Interviewer: What is the target here, and which part of it does the binder face? For reference, these are the chains.
Target sequence: MSSTTPETAHKVLAESLGQIVLVRLRGGKSLRGRLKSYDMHLNIVLDDAEEELEDGTRRRLGTVLIRGENVVMLSPIQ
Starting nanobody: DVQLQESGGGLVQAGGSLRLSCAASGSISNSWSAGWWRQAPGKEREFVARIDAWGDKYLADSVKGRFTISIDSAENTLALQMNRLKPEDTAVYYCFARSVRDYWGQGTQVTVSS

Predicted complex (target, then binder):
């Protein structure tokens, strides 16, 4: 019987709500955006999202939903 | 406020080498991205090299194989090793760091004579 204590990942996400986060996706893409919401499957919604391309230019994405299965890493930026 | 200061620029003959350094007043290892851009007279500023938050390095096609970028976290500096320099590499080189905001250095001149 596994404990359903709040997972460390959920705590980090809850503390990051409204904050700018950096997200690495499968395939090597890097996104930044304001964490608007997340769910129990770690799907996340970012506002004002931007992708940093290989040449350092930014591509504006606006509001995006990212499926949790594609998230490799998420880091708050303070 | 992060301050970026470049050093190491100068005059060098074609085929030569230079090492640029960029000292930061804030932690550069906490940056989302840090790197170098350059601007030649009469041209737009162009990308040279960067390191992202995950440690992956990206270089412009025109400098691949000749330039190497690195971060020294202990010294809080970003470096660009430039080898086999060409006259086309002549430009002002700007250190760049990105986090919540974008920060630019004031630039250092690199001149490659033939």
């Amino acid at each position: 019987m596994s404990s359903t204590t709040p997972e460390t990942a959920h705590k980090v996400l809850a503390e990051s709500l409204g904050q700018i986060v950096l997200v690495r996706l499968r395939g090597g893409k890097s996104l930044r955006g304001r964490l608007k919401s997340y769910d129990m499957h770690l799907n996340i919604v970012l506002d004002d999202a931007e992708e940093e391309l290989e040449d350092g230019t930014r591509r504006r994405l606006g509001t995006v939903l990212i499926r949790g299965e594609n998230v490799v890493m998420l880091s708050p930026i303070q | 406020d992060v301050q970026l200061q470049e050093s190491g620029g100068g005059l060098v003959q074609a085929g030569g080498s230079l090492r640029l350094s960029c000292a930061a007043s804030g932690s550069i290892s906490n940056s989302w991205s840090a790197g170098w851009w350059r601007q030649a007279p009469g041209k737009e500023r162009e990308f040279v090299a960067r390191i992202d938050a995950w440690g992956d390095k990206y270089l412009a096609d025109s400098v691949k194989g000749r330039f190497t970028i690195s971060i020294d976290s202990a010294e809080n500096t970003l470096a660009l090793q430039m080898n086999r320099l060409k006259p086309e590499d002549t430009a002002v080189y700007y250190c760049f760091a990105r986090s919540v905001r974008d920060y630019w250095g004031q630039g250092t001149q690199v001149t490659v004579s033939s």

Designer: It is a putative snRNP Sm-like protein from Desulfurococcaceae; proteins of this family typically assemble into rings that handle RNA. The site is mostly strand surface, with some loop. It mixes basic residues (Arg24, Arg32, Arg58), acidic ones (Glu50, Glu51, Glu52, Glu54, Asp55) and a greasy patch around Leu22, Val23, Met73 and Ile77. No binder described here has been made or tested: structures and binding effects alike are computed predictions.

Interviewer: And how does the starting nanobody sit on it?

Designer: In the model, all three CDRs take part. Binder residues are numbered straight along the chain, not by an antibody scheme. In CDR1, Trp32 lies over the target's Leu22, Leu31, Arg32 and Glu52. In CDR2, Arg50 pairs with Glu52, Trp54 covers the greasy patch, and Asp52 and Asp56 pair with Arg24. In CDR3, Arg98 pairs with Glu52 but sits near the like-charged Arg58. This design is the first running best.

Interviewer: Take CDR2 first. What does Tyr58Asn do?

Designer: Predicted binding is about unchanged, so the running best stays as it is. Tyr58 packs on the target's Glu54, and Asn58 still does. Nearby, Arg50 loses its packing on Glu54 and Gly56, while Phe47 gains contact with Gly56. My inference is that the aromatic ring adds little beside an acidic residue.

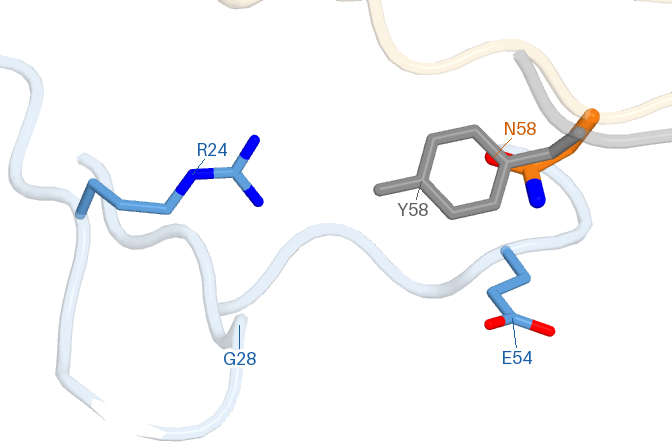
Close-up of Tyr58Asn, with the old side chain in gray, the new one in orange and the target's Arg24, Gly28 and Glu54 in blue. Throughout, dashed lines are the polar contacts of just the one model drawn; the discussion ignores those that don't recur across predictions.

Interviewer: Next, CDR1: Ser33Tyr?

Designer: This mutant ranks far lower in the predictions and is dropped. Ser33 hydrogen-bonds to the target's Glu52. With Tyr33 the model finds no placement it can trust, so the new contacts can't be read. A likely reason is size: a bulky ring replaces a very small side chain in the middle of the interface.

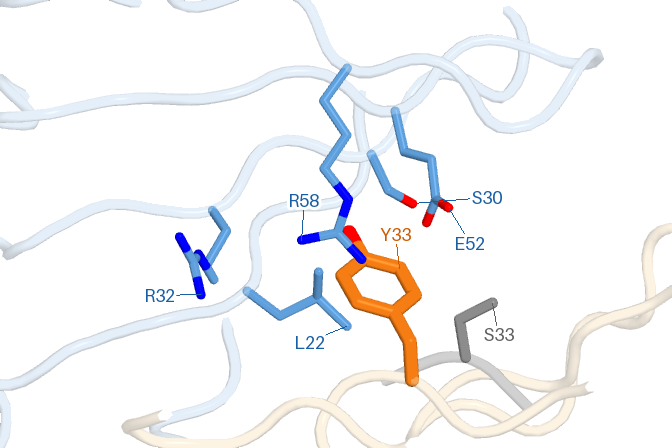
Close-up of Ser33Tyr beside the target's Leu22, Ser30, Arg32, Glu52 and Arg58.

Interviewer: Now a double mutant in CDR3, Arg98Glu with Ser99Gln.

Designer: Much weaker predicted binding, and neither mutation is kept. Arg98 pairs with the target's Glu52 and hydrogen-bonds to the backbone of Gly56; Ser99 uses its own backbone to bond Arg32. The mutant has no trustworthy pose. Glu98 would put a negative charge where Arg98 met Glu52, which probably hurts, but the two mutations arrive together and can't be separated.

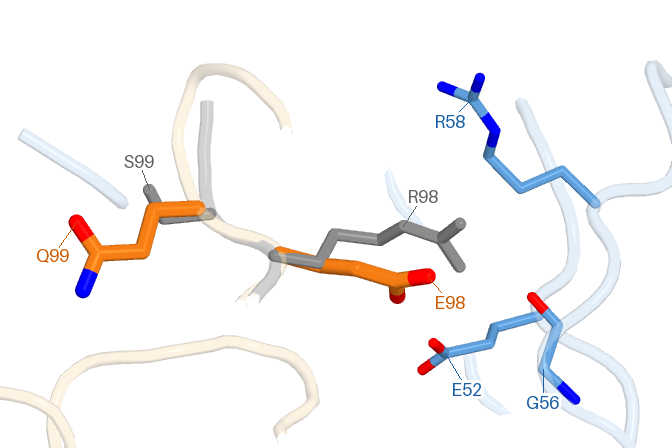
Arg98Glu and Ser99Gln laid onto the earlier design's pose, with the target's Glu52, Gly56 and Arg58.

Interviewer: Back in CDR2, what about Arg50Gln?

Designer: It falls far below the running best in predicted binding, so Arg50 stays. Arg50 forms a salt bridge with the target's Glu52, packs on Glu52, Glu54 and Gly56, and hydrogen-bonds to the backbone of Leu53 and Glu54. Gln50 leaves the model without a reliable pose. Gln is polar but uncharged, so the lost positive charge in an acidic stretch is the plausible cause.

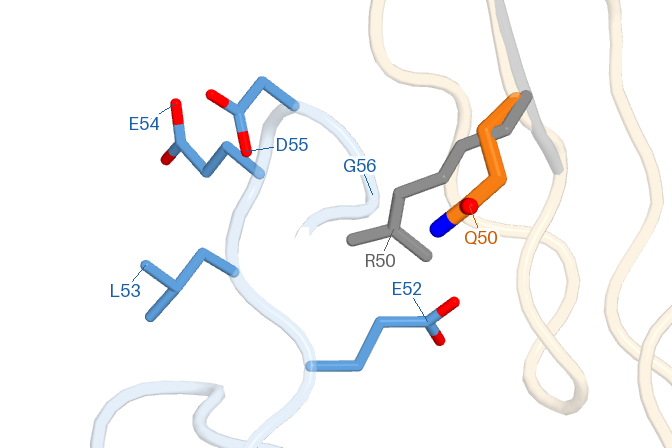
Arg50Gln laid onto the earlier design's pose, near the target's Glu52, Leu53, Glu54, Asp55 and Gly56.

Interviewer: Asp52Glu keeps the charge. How does it fare?

Designer: Very badly: predicted binding is far weaker, and Asp52 is retained. Asp52 makes a salt bridge with the target's Arg24, while the Glu52 version of the binder gives no dependable pose. Since the charge is the same, the extra length of Glu is the natural suspect.

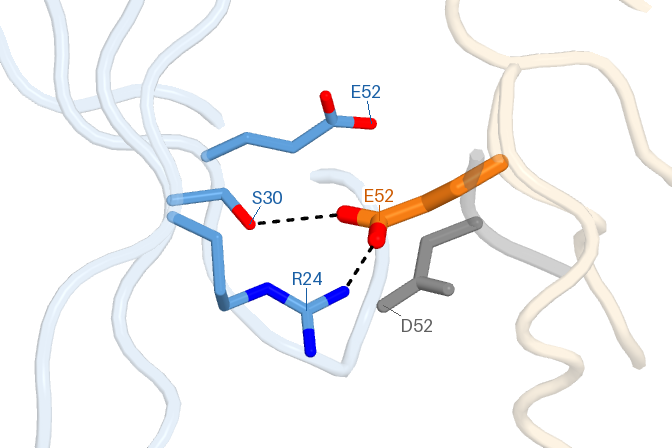
Close-up of Asp52Glu in the binder, near the target's Arg24, Ser30 and Glu52.

Interviewer: Another pair: Tyr58Asn again, this time with Arg98Tyr.

Designer: This mutant ranks far higher and becomes the running best, carrying both Asn58 and Tyr98. Tyr98 gives up the salt bridge with the target's Glu52 and the bond to Gly56's backbone, but packs on Arg58 without a like charge beside it. Trp32 now reaches Arg58 too, and Asp102 adds a salt bridge with Arg32. Asn58 hydrogen-bonds to Glu54's backbone. Tyr58Asn alone changed little, so Arg98Tyr probably matters most, though the two could also be helping each other.

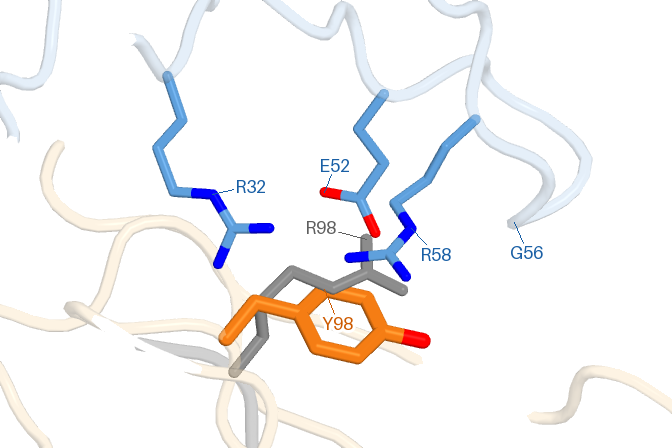
Close-up of Arg98Tyr beside the target's Arg32, Glu52, Gly56 and Arg58.

Interviewer: Ala34Met, in CDR1?

Designer: There is no real change in predicted rank, and Ala34 stays. Neither Ala34 nor Met34 has a steady contact with the target, which fits a mutation that hardly registers.

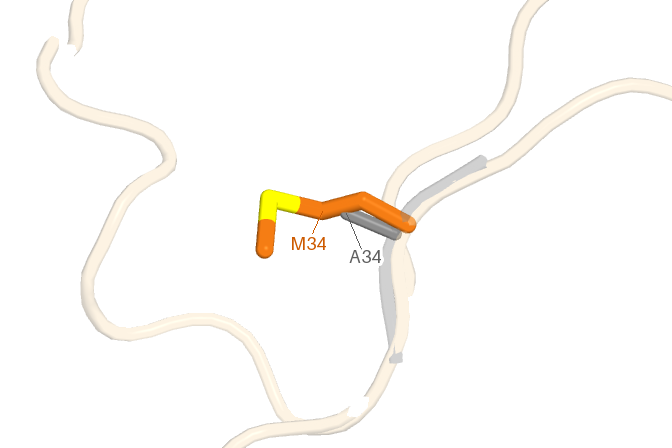
Close-up of Ala34Met, where no target residue is close enough to be drawn.

Interviewer: Position 58 once more, now Asn58Ser.

Designer: Predicted binding is stronger, and Ser58 joins the running best. The contacts don't show why: Asn58 and Ser58 both pack on the target's Glu54 and hydrogen-bond to its backbone. The smaller side chain may simply fit more easily, but that is a guess.

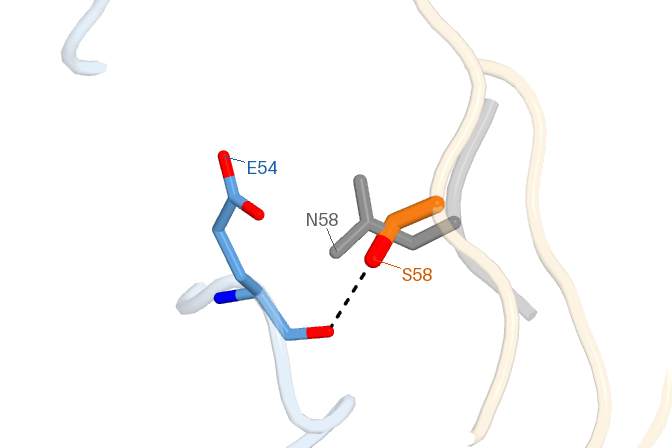
Close-up of Asn58Ser next to the target's Glu54.

Interviewer: What if the CDR3 residue is switched back, Tyr98Arg?

Designer: The mutant drops far down the predicted ranking, so Tyr98 stays. Arg98 does recover its salt bridge with the target's Glu52 and its bond to Gly56's backbone. But it again sets a positive charge near Arg58, Trp32 loses its packing on Ser30, and Asp102 loses its salt bridge with Arg32. Here the mutation stands alone, so the preference for Tyr98 is clear; repulsion from Arg58 is the likely reason.

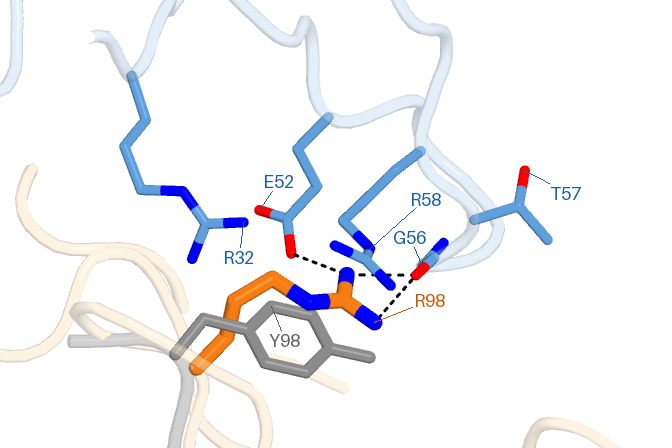
Close-up of Tyr98Arg with the target's Arg32, Glu52, Gly56, Thr57 and Arg58.

Interviewer: And its neighbor, Ser99Asp?

Designer: Far weaker in the predictions, and not adopted. Ser99 bonds to the target's Arg32 through its backbone, and the model has no confident placement for Asp99. A negative charge near Arg32 might have been expected to help, so charge doesn't explain the result. Perhaps there is little room for a larger side chain.

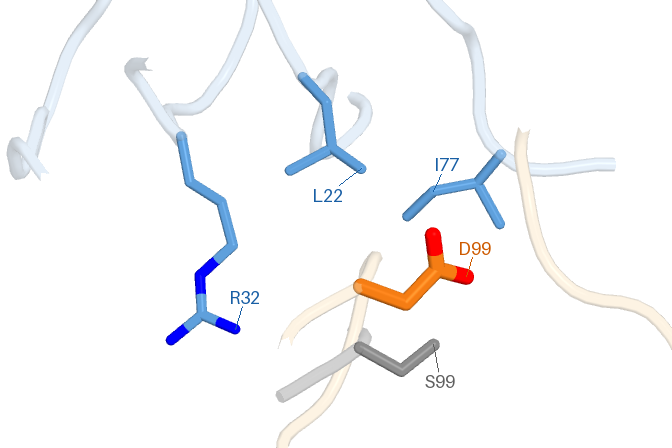
Close-up of Ser99Asp near the target's Leu22, Arg32 and Ile77.

Interviewer: Now Ser33Asn together with Tyr98Arg.

Designer: Predicted binding is again far weaker, and the running best is untouched. Ser33's hydrogen bond to the target's Glu52 and Tyr98's packing on Arg58 can't be traced into the mutant, whose pose isn't reliable. Tyr98Arg is enough to cause a large loss by itself, so this says little about Asn33.

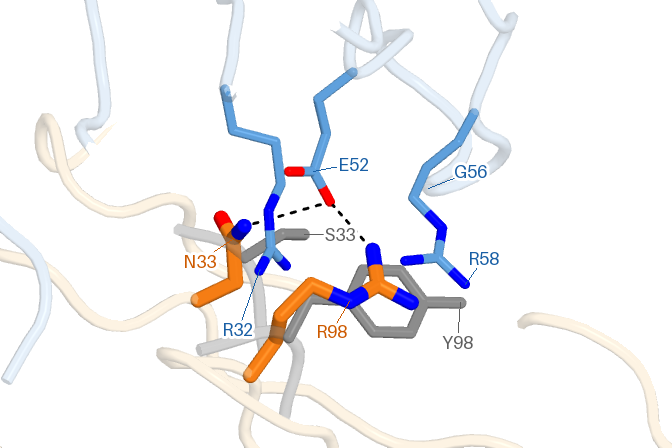
Close-up of Ser33Asn and Tyr98Arg around the target's Arg32, Glu52, Gly56 and Arg58.

Interviewer: Trp32Asn, in CDR1?

Designer: It ranks far lower, and Trp32 remains. Trp32 packs across eight target residues, from Leu22 through Ser30, Leu31 and Arg32 to Glu50, Glu51, Glu52 and Arg58. Asn32 keeps only Leu22 from that set as a packing partner, though it gains a hydrogen bond to Glu52. Trp54 also loses Leu22 and Val23. One new polar bond apparently doesn't repay so much lost aromatic surface.

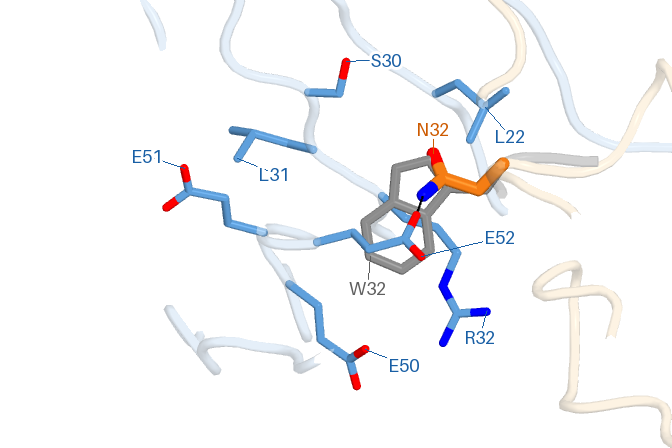
Close-up of Trp32Asn with the target's Leu22, Ser30, Leu31, Arg32, Glu50, Glu51 and Glu52.

Interviewer: Position 52 again: Asp52Asn.

Designer: The model predicts stronger binding, and Asn52 enters the running best. In the design it replaces, Asp52 only grazes the target's Arg24 and Ser30; Asn52 only grazes Ser30 and Glu52. Such slight contacts don't explain the gain. Asn is close to Asp in size but uncharged, so a negative charge seems unnecessary here.

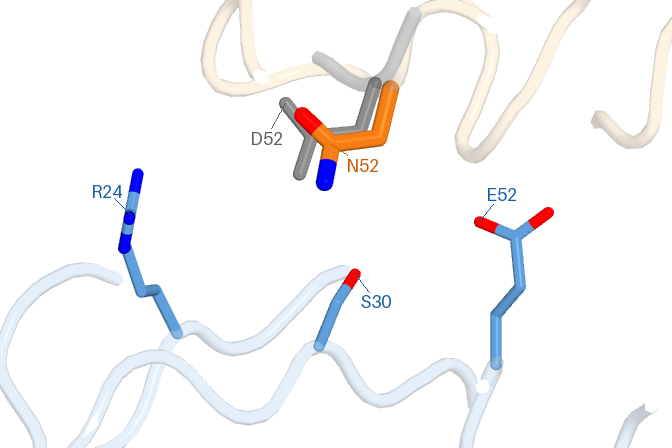
Close-up of Asp52Asn in the binder, by the target's Arg24, Ser30 and Glu52.

Interviewer: Trp54Gln, also in CDR2?

Designer: Predicted binding is far weaker, so Trp54 stays. Trp54 packs on the target's Leu22, Val23, Arg24 and Met73 and hydrogen-bonds to Ser30. Gln54 reaches only Arg24, by packing and a hydrogen bond. The likely cost is the lost cover over the greasy patch.

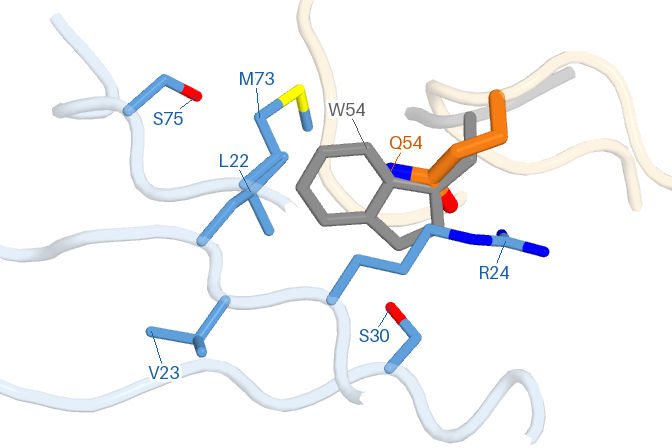
Close-up of Trp54Gln near the target's Leu22, Val23, Arg24, Ser30, Met73 and Ser75.

Interviewer: Asn30Thr with Trp54Lys?

Designer: This one also ranks far lower, and neither mutation is taken up. Asn30 makes only slight contact with the target's Leu22 and Ile77, whereas Trp54 holds the broad packing just described. The mutant's pose can't be trusted. Lys54 would bring a positive charge toward Arg24 and give up the aromatic surface, so it is the likelier culprit, but Thr30 isn't tested alone.

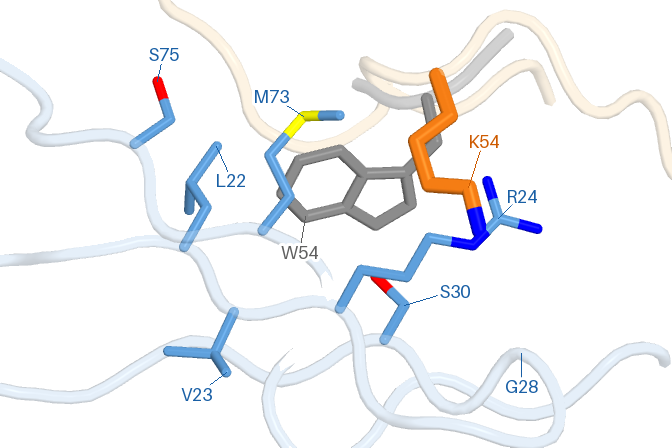
Trp54Lys laid onto the earlier design's pose, with the target's Leu22, Val23, Arg24, Gly28, Ser30, Met73 and Ser75.

Interviewer: Asp56Leu with Ser58Asp?

Designer: Predicted binding is weaker, though not drastically, and the running best keeps Asp56 and Ser58. Leu56 loses the salt bridge with the target's Arg24 and has no steady contact. Asp58 still packs on Glu54 but loses the hydrogen bond to its backbone. Both changes look unfavorable on charge grounds, yet their shares can't be divided.

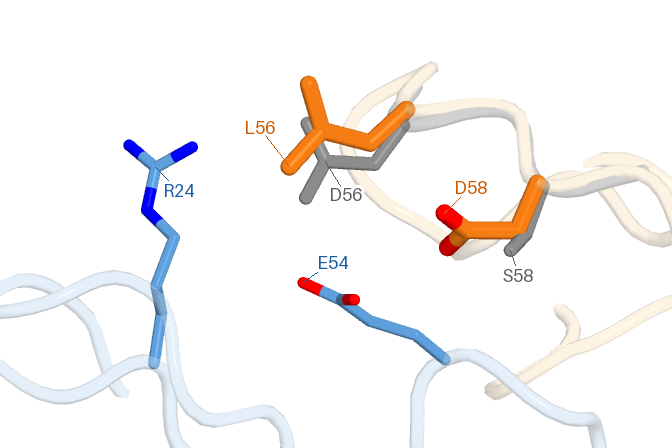
Close-up of Asp56Leu and Ser58Asp beside the target's Arg24 and Glu54.

Interviewer: So which design stands as the overall best?

Designer: The running best with Asn52, Ser58 and Tyr98. Its predicted binding is far stronger than the starting design's, and its modelled interface is confident.
Final design: DVQLQESGGGLVQAGGSLRLSCAASGSISNSWSAGWWRQAPGKEREFVARINAWGDKSLADSVKGRFTISIDSAENTLALQMNRLKPEDTAVYYCFAYSVRDYWGQGTQVTVSS

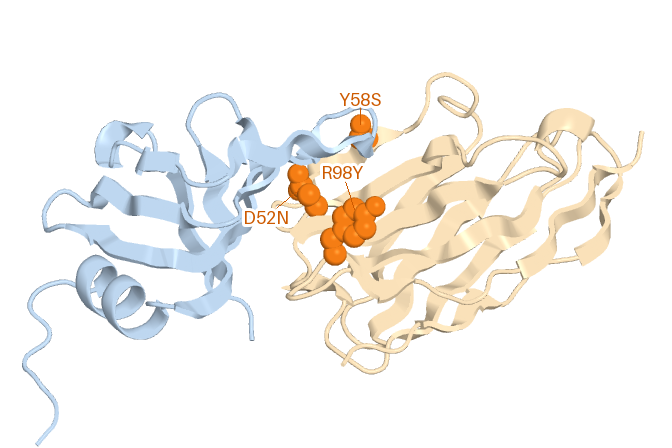
The whole final complex, with the target in pale blue, the binder in pale orange and the side chains that differ from the start as orange spheres.

Interviewer: What, then, does this target want from a binder?

Designer: The predictions favor broad aromatic side chains at two places: Trp32 across the strands, and Trp54 over Leu22, Val23 and Met73. Polar or charged replacements there do badly. They favor a positive charge at Arg50, facing the target's Glu52, and a neutral aromatic at 98, where Tyr98 packs on Arg58. Avoid Arg at 98; Glu also looks poor, though it was tried only alongside Ser99Gln.

Small side chains suit several spots. Ser33 shouldn't become Tyr, while Asn33 is unresolved. Ser99 shouldn't become Asp, and Gln99 is unresolved. At 58, Ser is preferred over Asn, and Asp is doubtful. At 52, Asn is preferred over Asp, and the longer Glu is best avoided. Keeping Asp56 opposite Arg24 seems sensible, but its loss was seen only together with Ser58Asp. Position 34 has no steady contact with the target, and Met there makes little difference.

The broader lesson is to match charge locally, residue by residue, and to judge a new contact by what it displaces: Arg98 gains a salt bridge and still ranks far below Tyr98.